Designing a nanobody against a DUF4367 domain-containing protein

The target is a DUF4367 domain-containing protein from Araneus ventricosus.

Target sequence: MDISIEKLNANNYSTWKEDDKVVLREKGSWRIITEEEKVPNKLSGIEGEEVRTYQKLLKDYNLRKDRAYSVIYLSSEKEYRLLIAGIEDPVKAWKILEDVM

Starting nanobody, numbered sequentially along the chain: QVQLVESGGGLVQAGGSLRLSCAASGSTFRILAVGWYRQAPGKQREVVATSYGRTLIDYADSVKGRFTISRDNDKNTVDLQMNNLKPEDTADYYCRAFVRGPDGSASQYWGQGTQVTVSS

Nothing here is measured: every structure and outcome is a computed prediction.

1. With G53S and L56E in the nanobody's CDR2, the variant ranks lower than the starting design. Neither molecule docks convincingly, so there are no contacts to explain the difference. The starting design remains the template, the sequence on which further changes are made.

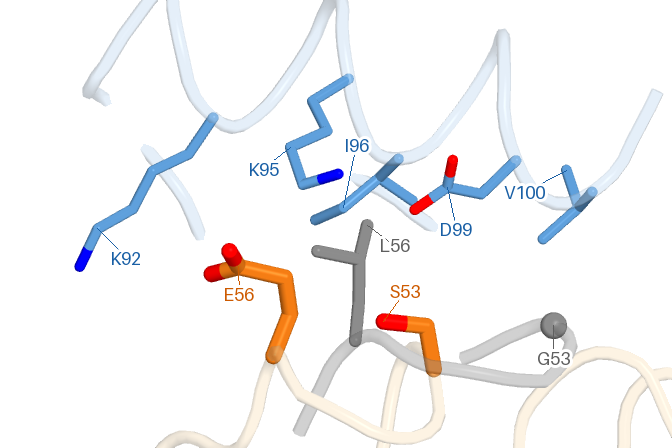
G53S and L56E near target K92, K95, I96, D99 and V100, with old side chains gray, new ones orange and target residues blue. Here and below, any dashes link polar atoms that lie close in one sampled model; a bond that most other predictions lack is treated as absent in the text.

2. R30Y in CDR1 and Y52K in CDR2 give a predicted loss. One swaps a positive charge for a ring and the other does the reverse, but placement is uncertain before and after, leaving the cause open. Both are dropped.

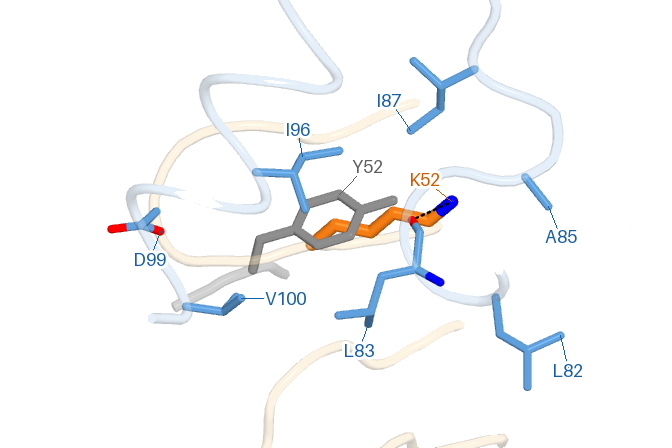
Y52K near target L82, L83, A85, I87, I96, D99 and V100.

3. V34M, L56I and A106L are predicted to boost binding, and a credible complex now appears. I56 in CDR2 lies against the target's helical K95, I96 and D99, while L106 in CDR3 meets target E79 and Y80. M34 in CDR1 makes no consistent contact. Hydrophobic packing at two separate spots plausibly anchors the nanobody, though no single change can be credited. This becomes the template.

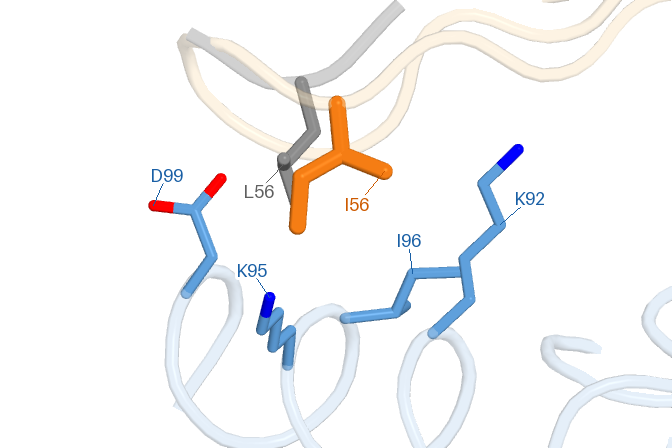
L56I beside target K92, K95, I96 and D99.

4. The variant with Y52L, L106N and Q108Y ranks much lower and has no reliable placement. In the template, Y52 covers a hydrophobic patch of target L83, I87 and I96, L106 rests on target E79 and Y80, and Q108 in CDR3 grazes target L82. Losing the ring at 52 and making 106 polar may weaken both ends of the interface. The template stays.

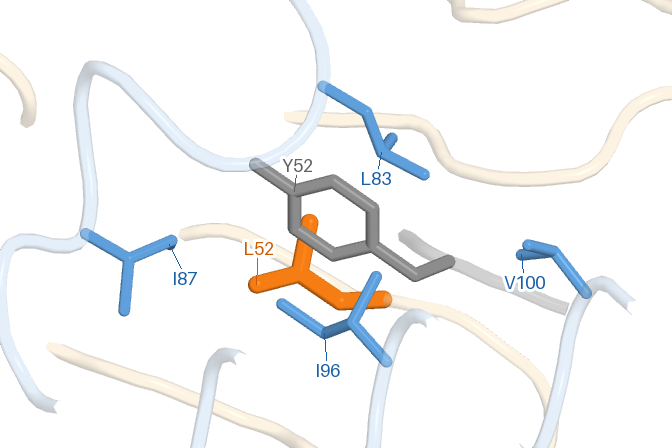
Y52L with target L83, I87, I96 and V100.

5. T55S and R100L bring a predicted gain and are carried forward. In CDR2, serine keeps threonine's glancing contact with target D99. In CDR3, R100 had no stable partner, whereas L100 brushes target A10 and Y80. Leucine may suit those nonpolar surfaces better, but such light contacts explain little.

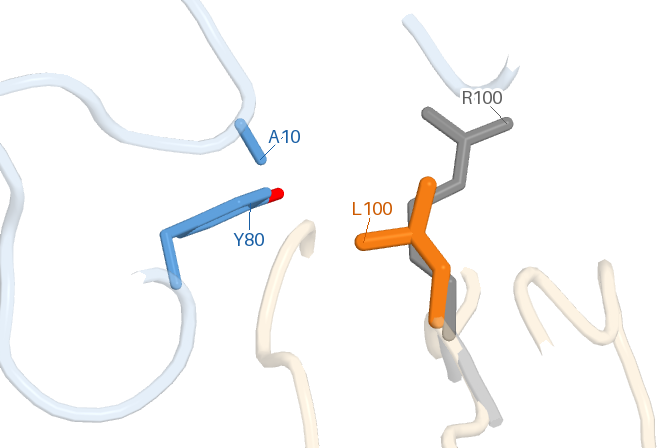
R100L near target A10 and Y80.

6. Predicted affinity is far lower with L32I and Y52N, and the docking becomes uncertain. The template's L32, in CDR1, contacts target V100, and its Y52 now supplements its packing with a hydrogen bond to the backbone of target L83. Asparagine can form hydrogen bonds but probably lacks the reach and nonpolar area for both jobs. Neither change is kept.

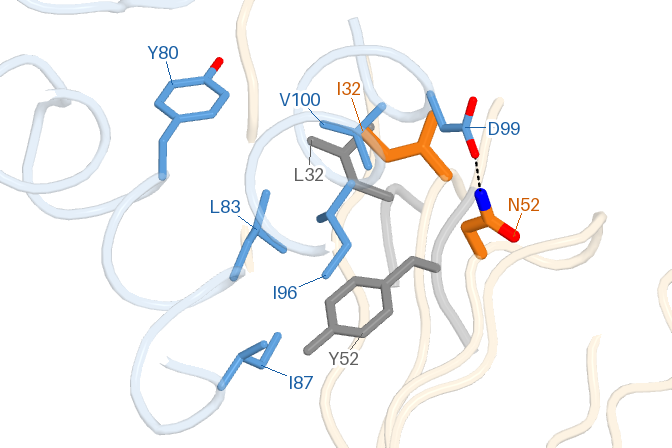
L32I and Y52N among target Y80, L83, I87, I96, D99 and V100.

7. G53H with L100V is predicted to diminish binding sharply and is set aside. The nanobody's G53 had skimmed target D99 and V100, and its L100 had skimmed target A10 and Y80; the variant has no dependable orientation. Histidine may crowd a spot where glycine lets the loop approach closely, and valine shortens an already marginal reach.

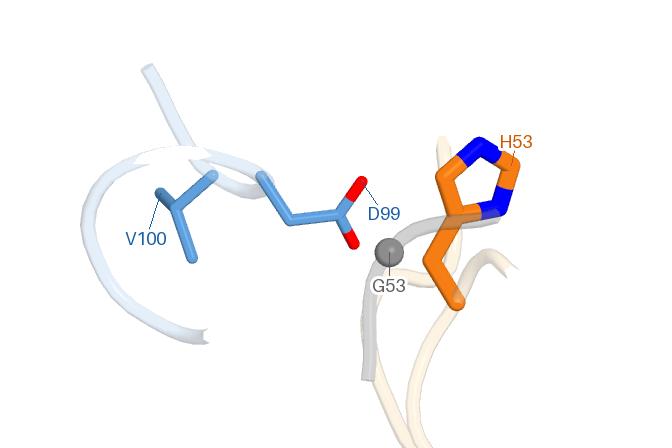
G53H next to target D99 and V100.

8. Y52M and L106R produce a large predicted loss, so the template stands. No convincing complex forms. Methionine is hydrophobic, but has neither tyrosine's flat face for target L83, I87 and I96 nor its hydroxyl. Arginine might seem a good partner for target E79, yet any attraction fails to offset the combined loss of Y52 and L106.

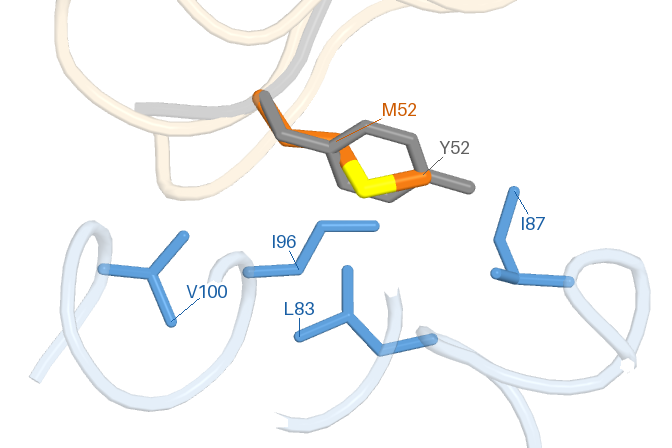
Y52M with target L83, I87, I96 and V100, the variant laid onto the template's pose.

9. Combining L32S and S55A ranks far lower, with the nanobody's position unresolved. A small polar serine would give up much of L32's hydrophobic contact with target V100, while alanine removes a hydroxyl from the fringe of target D99. The first looks more costly, although the pair cannot be separated. Both are discarded.

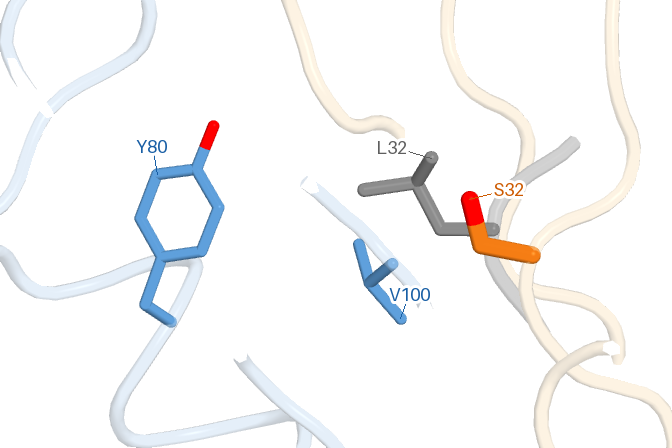
L32S near target Y80 and V100.

10. For L32K and D58S, predicted affinity is much lower, and no trustworthy docking survives. D58 in CDR2 had nestled against target I87 and K92, forming a salt bridge with the lysine. Serine cannot supply that charge, and K32 would bring a charge toward the nonpolar target V100. Either could hurt, and the template is unchanged.

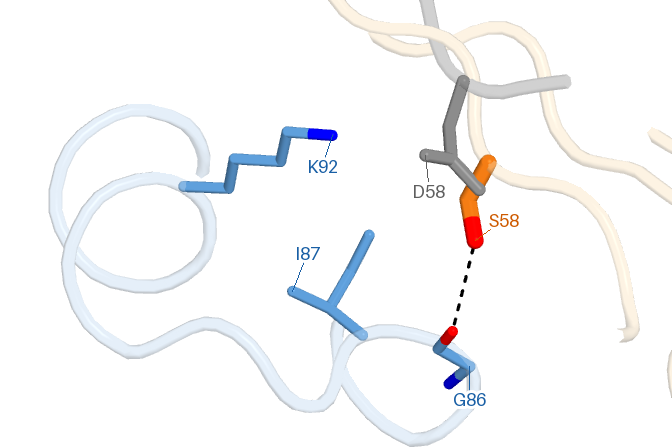
D58S beside target G86, I87 and K92.

11. Y52V and G53L are a large predicted loss and go no further. The model no longer settles on a complex. Valine probably leaves much of the target's L83, I87 and I96 patch uncovered, while leucine adds bulk where glycine sat close to target D99 and V100. The two do not appear to compensate for each other.

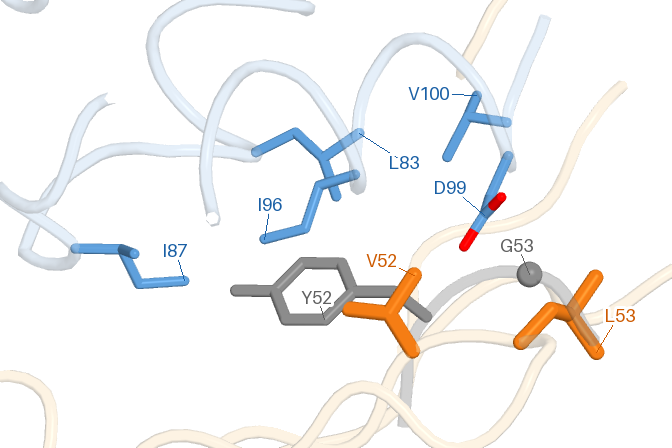
Y52V and G53L facing target L83, I87, I96, D99 and V100.

12. L32I paired with S55G ranks much lower, although this variant still docks. I32 reaches target L83 as well as V100, and L106 also picks up target L83. However, G55 loses touch with target D99, and so does I56. R54 trades its backbone hydrogen bond to that aspartate for simple packing, and R30 loses its bond to the backbone of target V100. A more flexible CDR2 may be responsible; the added packing evidently does not make up the loss. The template stays.

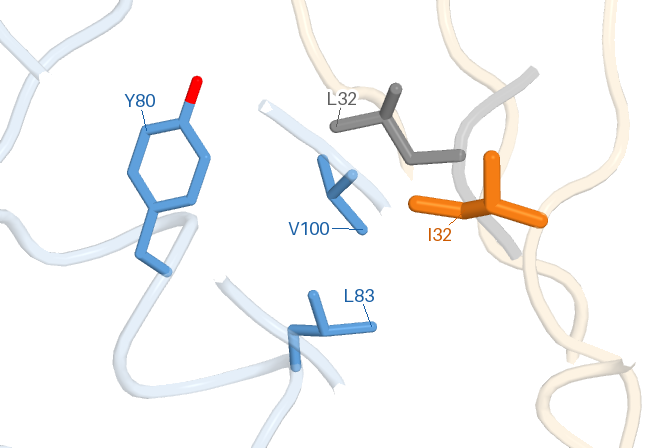
L32I with target Y80, L83 and V100.

13. I57Y, D58I and F98V are predicted to diminish binding greatly, and the placement becomes unreliable. The template holds target K92 through both a backbone hydrogen bond from I57 in CDR2 and the D58 salt bridge, while F98 in CDR3 lies over target L82 and L83. Removing the charge and shrinking that ring are plausible causes; tyrosine could in principle keep the backbone bond. None is retained.

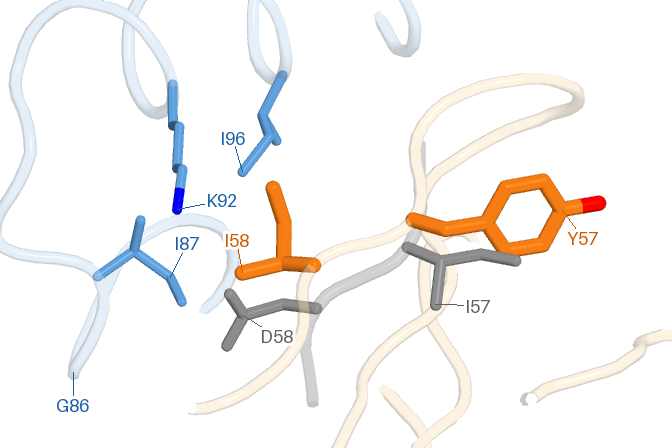
I57Y and D58I near target G86, I87, K92 and I96.

14. L32Y, R54K and S105R rank higher and form the new template. Where leucine met only target V100, Y32 spans target L83, D99 and V100 and hydrogen-bonds to D99. R105 in CDR3 gains a salt bridge to target E79 where serine had no lasting contact, and framework V47 reaches target G86. K54 gives up the backbone bond to target D99, and R30 loses its bond to target V100. Tyrosine's ring and hydroxyl seem suited to this boundary between nonpolar and acidic surface, but the credit may be shared.

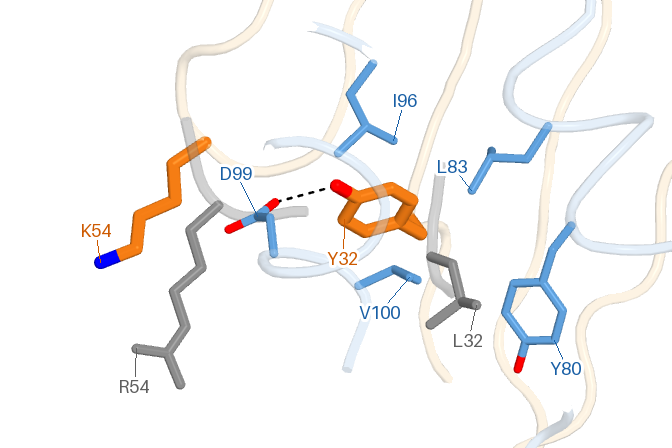
L32Y and R54K with target Y80, L83, I96, D99 and V100.

15. With D58Q and Q108I, predicted affinity is far lower. Q58 still hydrogen-bonds to target K92, but the salt bridge and the contact with target I87 disappear, and both I56 and I57 lose their hold on the lysine. I108 sits more firmly on target L82 than glutamine did. The pattern suggests that aspartate helps secure this whole stretch of CDR2, and the variant is dropped.

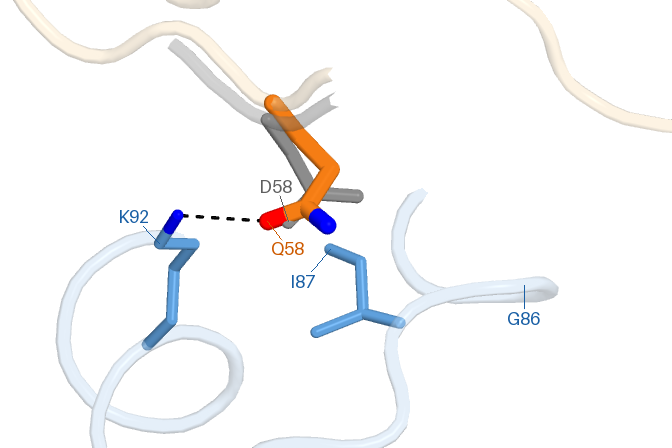
D58Q beside target G86, I87 and K92.

16. I31V and Q108H are predicted to boost binding and are kept. Position 31 in CDR1 has no regular target contact with either side chain. H108 lays its ring against target L82, which glutamine only grazed. That fuller contact is the likelier explanation, though an indirect effect of V31 remains possible.

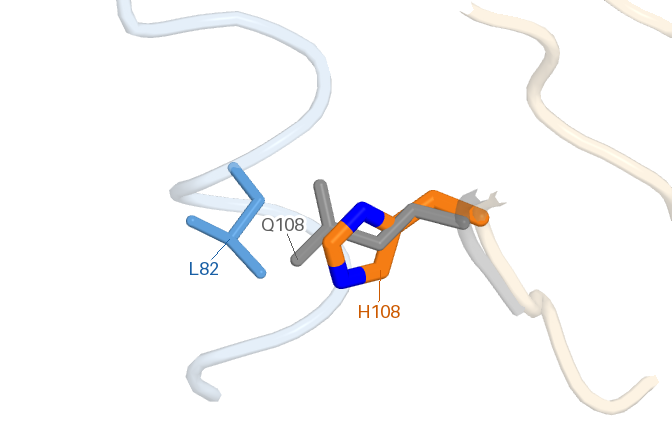
Q108H next to target L82.

Variant 16 is the best design overall. It ranks far higher than the start, with moderate confidence in its predicted interface, and carries I31V, L32Y, V34M, R54K, T55S, L56I, R100L, S105R, A106L and Q108H.

Final sequence: QVQLVESGGGLVQAGGSLRLSCAASGSTFRVYAMGWYRQAPGKQREVVATSYGKSIIDYADSVKGRFTISRDNDKNTVDLQMNNLKPEDTADYYCRAFVLGPDGRLSHYWGQGTQVTVSS

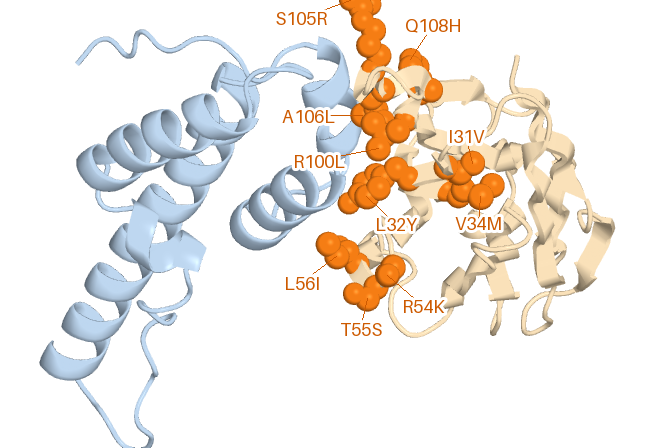
The whole final complex, with the target pale blue, the nanobody pale orange and side chains that differ from the start as orange spheres.

The predictions favor a binder that covers the target's hydrophobic L82, L83, I87, I96 and V100 with rings and secures the edges with polar contacts. Nanobody Y52 and Y32 each combine packing with a hydrogen bond, to the target's L83 backbone and D99 respectively, while F98 and H108 cover target L82. Aliphatic side chains suit the margins: I56 along the target's K92 to D99 stretch, L106 on target E79, Y80 and L83, and L100, now against target V100. Target K92 is best met by an acidic D58 and the backbone of I57. The R105 salt bridge is not among the final contacts and looks less dependable.

The predictions argue against replacing Y52, neutralizing D58, shrinking F98, adding bulk at G53, making L106 polar, stripping the hydroxyl from 55, or putting isoleucine, serine or lysine at 32. Each of these was tried only alongside other changes, so the recurring losses at 52 and 58 are the firmest warnings.